Q: The target is the YiiD C-terminal domain-containing protein from Sulfuricurvum.

Target sequence: MQRLFPDLVGKVIPVLRDSQIKFKKPTTDTIHAIATISDEETETFKTGLDKKGRAMIGVDVELRDESEVVVCIGRFTWFVQVLNV

Starting minibinder: MTNKETIKNLDEYFEEVVKEFGEEIFELFPAAILARKIEIEFESEDEEDYERHKKLIIILAILSLALIMKILNS

Predicted structure:
Amino acid sequence: MQRLFPDLVGKVIPVLRDSQIKFKKPTTDTIHAIATISDEETETFKTGLDKKGRAMIGVDVELRDESEVVVCIGRFTWFVQVLNV
Amino acid sequence: MTNKETIKNLDEYFEEVVKEFGEEIFELFPAAILARKIEIEFESEDEEDYERHKKLIIILAILSLALIMKILNS
């Protein structure tokens, strides 16, 4: 059985601090989703979590149609805290 | 290198989310997950479109968190 959130569930507390979403075009067609985090932001996040037990991280998201046209863009900013720190 | 997650079949991902968290996630968390700022660049007056947009935002939020957890587990 595969889970969406692996063994780290119960070890950290994530809180959504900000979200900004823009729907650029109707989403009535078949769409797919893409989420990305830059290597720089990943490294800053891991360092903050390692050193302070908490860190912020932003995730860029997109929805695209079958022709790869971007129909939605967004960014979610999460605050993550380690439970036993 | 950029950490990335692509969901090619959003309907299947929706089903996986419901399987793990229950359908209640789409009813219980609109204020907690909904975008602080939502912009729509086209006319959308249909109530079904509004509900669809809310579900899409929640799914995207869940995907964003899943990518963060993947990074922590790597």

A: All structures and binding effects here are computed predictions, not measurements.

Q: In the binder's first helix, E16 and F21 touch target L4, and F21 also meets target F5. Which way does predicted affinity move with E16V and F21L?

A: It stays put. V16 keeps target L4 and L21 keeps target F5, so smaller hydrophobic residues seem adequate.

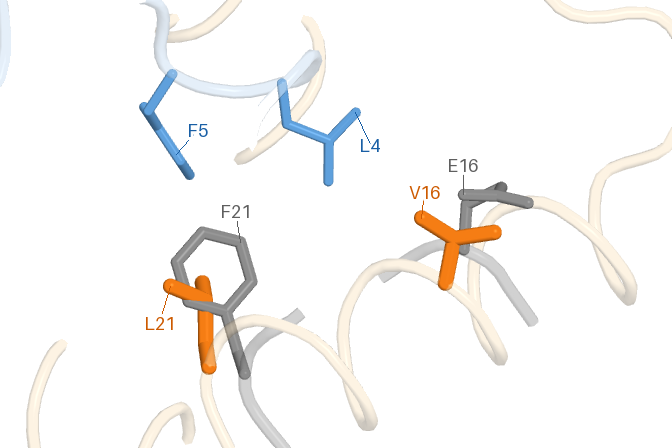
E16V and F21L beside target L4 and F5, with old side chains gray, new ones orange and target residues blue. Here and below, any dashes link polar atoms that lie close in one sampled model; the text goes by what most predictions agree on, which may be fewer bonds.

Q: The binder's terminal S74 hydrogen-bonds to target K46. Is an E16V, S74R variant predicted to bind more strongly than the starting baseline?

A: No, about equally. R74 only grazes that lysine, suggesting the bond is dispensable.

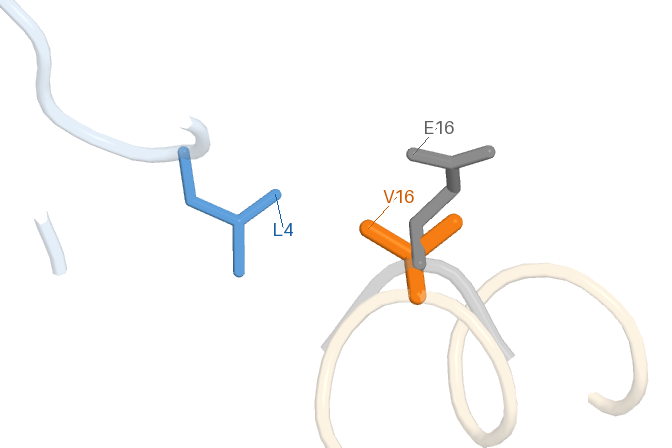
E16V beside target L4.

Q: Second-strand E41 salt-bridges target K22. Fourth-helix L56, A61 and I71 touch target F23, F76 and I37, respectively. Characterise the effect of E41G, L56F, A61Y and I71V.

A: Neutral in the model. Y61 adds target M1, L16 and W78, while G41 keeps only backbone pairing. Gains may offset losses.

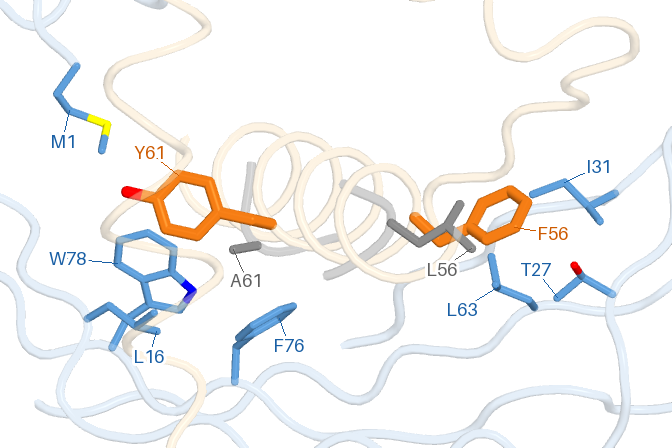
L56F and A61Y among target L16, L63, F76 and W78.

Q: First-strand N3 hydrogen-bonds to target I37 and T42; binder L56 touches target F23, T27, I31 and L63. How does predicted affinity change with N3L and L56I?

A: It rises, making this the baseline. The strand slides two residues: binder M1, L3 and E5 now pair with target I37, A35 and A33. I56 loses target I31. The new register may fit better, though neither mutation is tested alone.

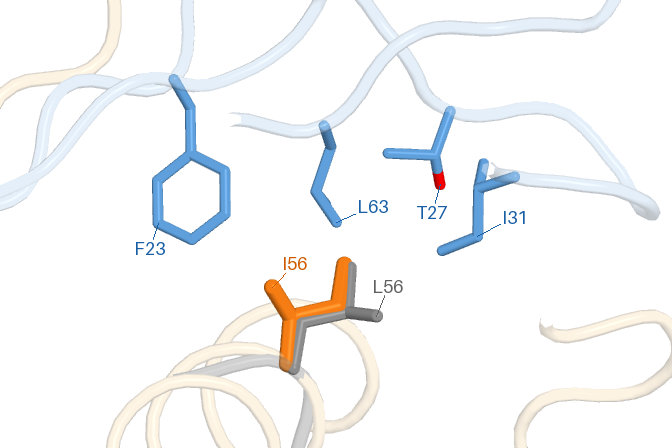
L56I near target F23, T27, I31 and L63.

Q: Binder E5 and E41 pair with target A33 and F23; fourth-helix L67 lies against target A35 to I37, and N73 grazes target L8. Where do E5P, E41D, L67K and N73Q take predicted affinity?

A: Downward. The binder shifts and both strands lose pairing. Proline lacks a backbone amide hydrogen, and lysine brings charge to a hydrophobic patch; either could contribute.

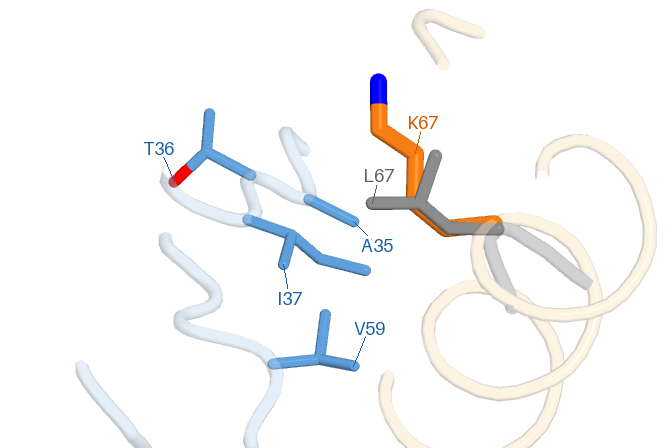
L67K near target A35, T36, I37 and V59.

Q: First-helix E20 contacts target Q2 and R3; fourth-helix L65 touches target F5, P14 and W78. Is the E20S, L65A variant expected to bind more strongly?

A: No, equivalently. S20 loses steady contact and A65 keeps only target W78, so neither long side chain appears essential.

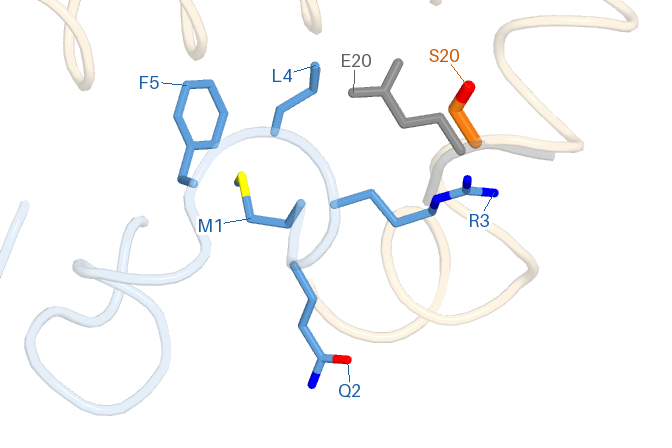
E20S near target M1 through F5.

Q: Fourth-helix S64 sits against target V59 and F76 and hydrogen-bonds to target W78; binder M69 touches target F5, V12 and P14. Characterise S64L with M69F.

A: Very unfavourable: predicted binding suffers greatly. L64 loses the hydrogen bond, F69 trades target P14 for L8, and second-strand pairing changes. Leucine may crowd a site suited to a small polar residue.

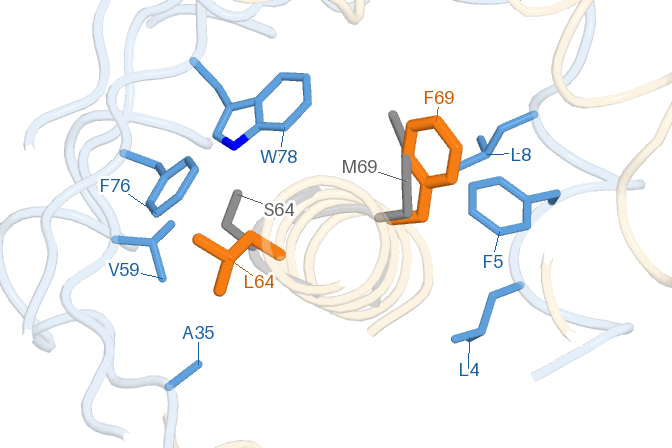
S64L and M69F among target F5, L8, V59, F76 and W78.

Q: Third-helix I33 grazes target L16 and S19, loop D49 has no steady partner, and binder I56 and L65 touch target F23 and F5, respectively. Describe the predicted change with I33P, D49S, I56L and L65I.

A: Affinity holds steady. I65 loses target F5, while L56 keeps the same partners. This hints that the earlier gain did not depend on isoleucine at 56.

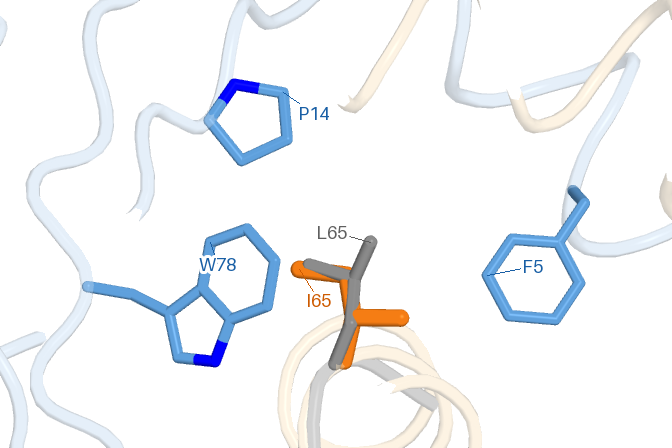
L65I beside target F5, P14 and W78.

Q: First-strand L3 and I7 pair with target A35 and I31. Fourth-helix R52 bonds to target T27 and T28, and A66 touches target L4 and F5. Which way does predicted affinity go with L3H, I7N, R52I and A66L?

A: Sharply downward. The binder repositions, H3 and N7 lose their pairing, and I52 loses both hydrogen bonds. Disrupting the first strand is a plausible cause.

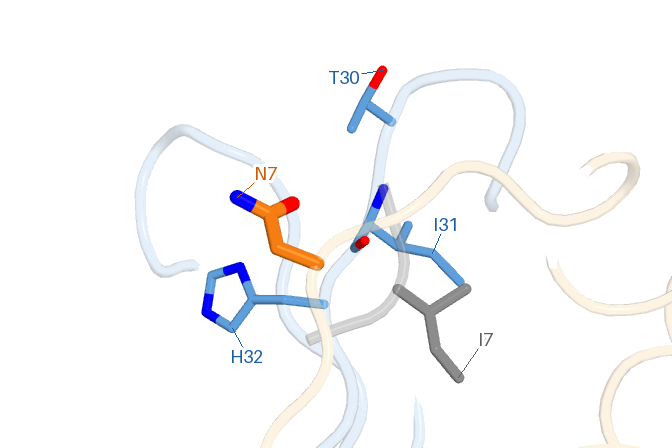
I7N near target T30, I31 and H32, with the old binder overlaid on the new pose.

Q: Binder I33 skims target L16, while E41 pairs with target F23 and salt-bridges target K22 and K24. Is the I33Q, E41Y variant a stronger predicted binder?

A: No, a comparable one. Q33 bonds to the backbone of target L16, perhaps compensating as Y41 retains only packing against target K22.

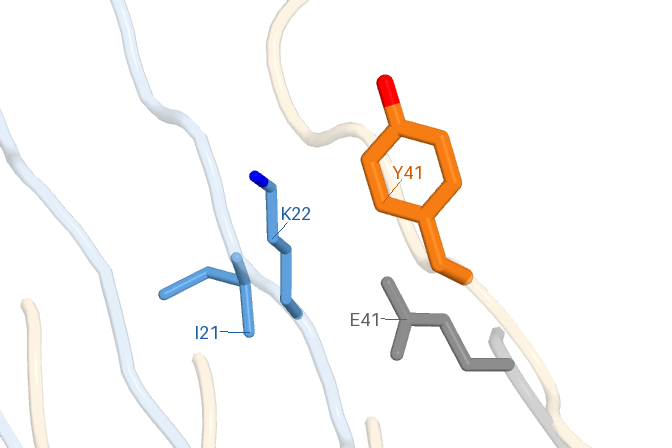
E41Y near target I21 and K22, with the old binder overlaid on the new pose.

Q: Binder L3, loop K37 and E41 pair with target A35, I21 and F23; third-helix L34 grazes target S19. Characterise L3K, L34I, K37E and E41A.

A: Neutral: predicted binding is unaltered. K3 preserves the pairing, which apparently does not require leucine. The other three lose steady contact, and the contacts do not explain why that is tolerated.

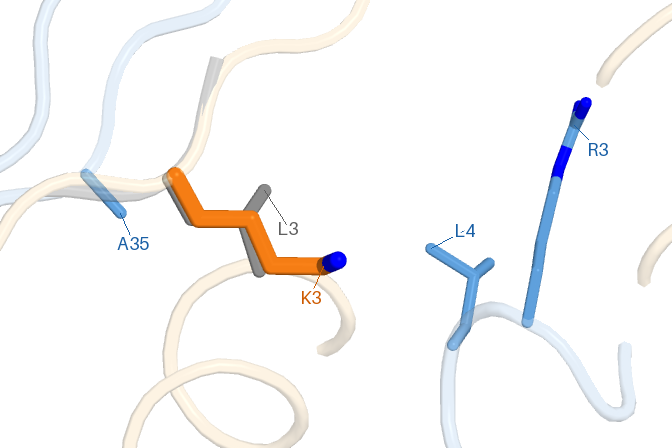
L3K with target R3, L4 and A35.

Q: Second-strand F42 covers target F23 to P26. Binder R52 and S64 bond to target T27 and W78, and A61 touches target F76. What happens to predicted affinity with F42T, R52N, A61V and S64W?

A: It falls steeply. The binder moves, T42 and V61 disengage, and W64 meets target P14 and W78 without a hydrogen bond. Bulk at 64 is again a suspect, though not isolated.

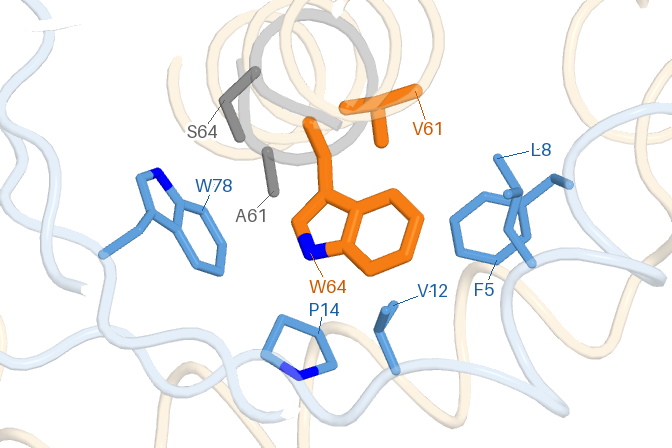
S64W and A61V near target F5, P14 and W78, with the old binder overlaid on the new pose.

Q: Loop R36 salt-bridges target D18. Fourth-helix L60, M69 and I71 touch target F76, P14 and I37, respectively. Where does predicted affinity move with R36L, L60P, M69L and I71V?

A: Downward. The salt bridge disappears, and L69 and V71 lose those partners. P60 keeps its contacts, but proline may strain the helix.

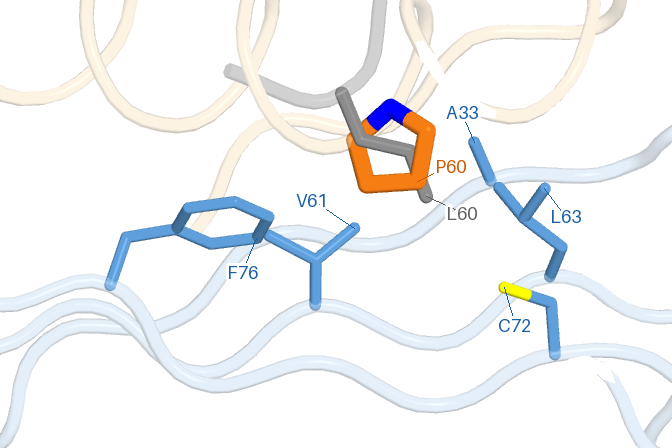
L60P among target V61, L63 and F76.

Q: First-helix Y13 has no steady partner; binder F21, E41 and S74 contact target F5, K22 and K46, respectively. Should Y13A, F21L, E41Q and S74A strengthen binding?

A: No, it is predicted to be equivalent. L21 meets target M1 and L4, A74 lets go, and Q41 keeps its pairing without salt bridges, which again look dispensable.

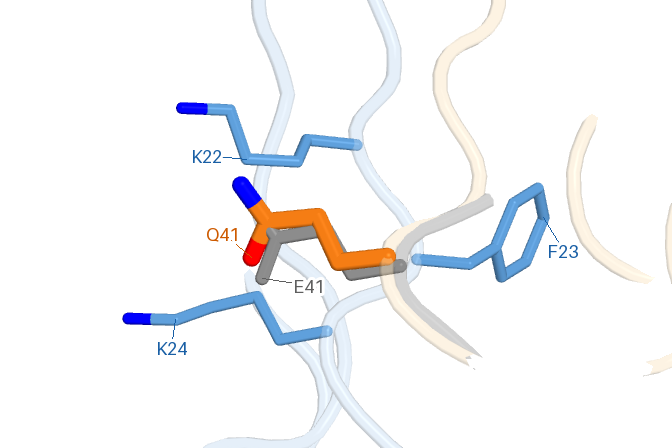
E41Q beside target K22, F23 and K24.

Q: Binder K37 pairs with target I21, and loop D46 lacks steady contact. Binder L60 touches target V61, L63 and F76, the last also met by binder A61. Characterise K37G, D46V, L60M and A61V.

A: Favourable: predicted binding improves, and this becomes the baseline. M60 adds target C72 and I73, binder V61 adds target L16 and W78, and V46 reaches target F23 to K25. G37 pairs with target S19 as the second strand slides two residues. Fuller hydrophobic packing may help, but no mutation can take sole credit.

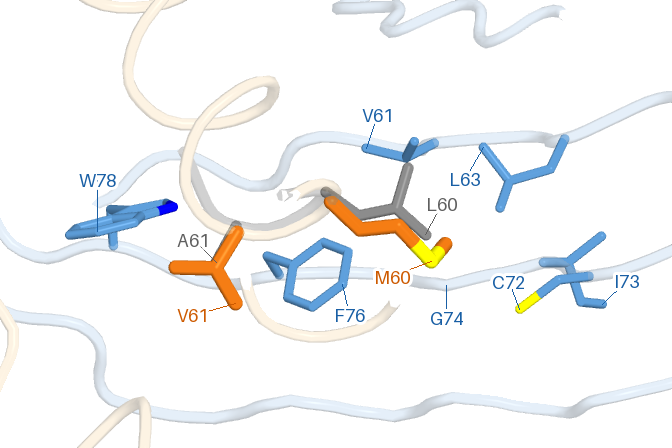
L60M and A61V among target C72, I73, F76 and W78.

Q: First-strand K4 touches target I34, and binder F21 touches target F5. Describe the predicted change with K4R and F21Y.

A: Affinity holds steady. R4 keeps its partner and Y21 moves to target M1 and L4, suggesting room for conservative swaps.

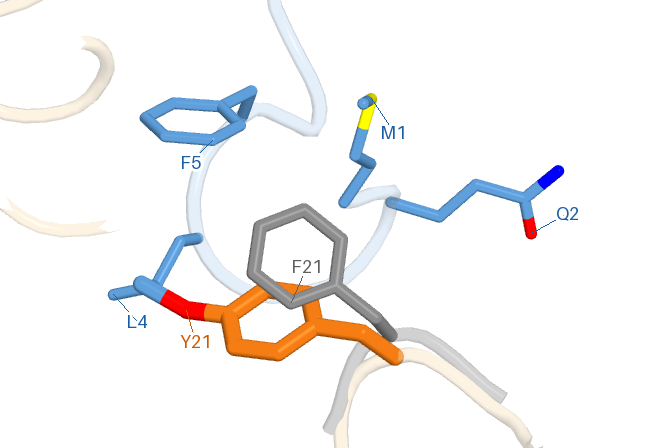
F21Y near target M1, L4 and F5.

Q: First-strand T6 bonds to target H32, loop N9 grazes target D29, and E41 pairs with target I21 and F23. Fourth-helix I68 nestles among target F45, I57, V59 and W78. Which way do T6Y, N9R, E41M and I68Y move predicted affinity?

A: Far downward. The binder cannot be placed reliably, so its new contacts are unknown. Tyrosine may overfill the pocket around position 68, but that is conjecture.

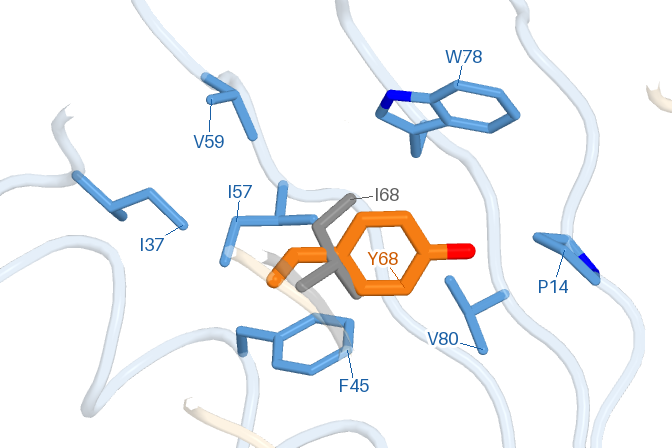
I68Y with target F45, I57, V59 and W78.

Q: Which design is best overall?

A: The predictions favor the one carrying N3L, K37G, D46V, L56I, L60M and A61V: MTLKETIKNLDEYFEEVVKEFGEEIFELFPAAILARGIEIEFESEVEEDYERHKKIIIIMVILSLALIMKILNS

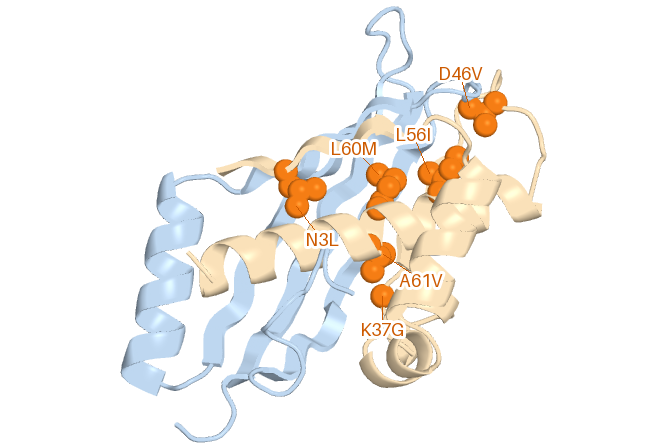
The final complex, with the target pale blue, the binder pale orange and side chains differing from the start as orange spheres.

Q: What does this target want from a binder?

A: The predictions favor a hydrophobic helix flanked by two paired strands: binder residues 1 to 7 along target I31 to I37, and binder 37 to 43 along target S19 to F23.

On the helix, they favor leucine or isoleucine at 56, small polar serine at 64 facing target W78, and aliphatic residues at 67 and 68. Methionine at 60 and valine at 61 are favored in combination with loop G37 and V46. Binder positions 21, 41 and 74 tolerate variety.

The warnings all come from combined mutations: avoid proline in the first strand or central helix, changes that unpair the first strand, charge at 67, and added bulk at 64 or 68.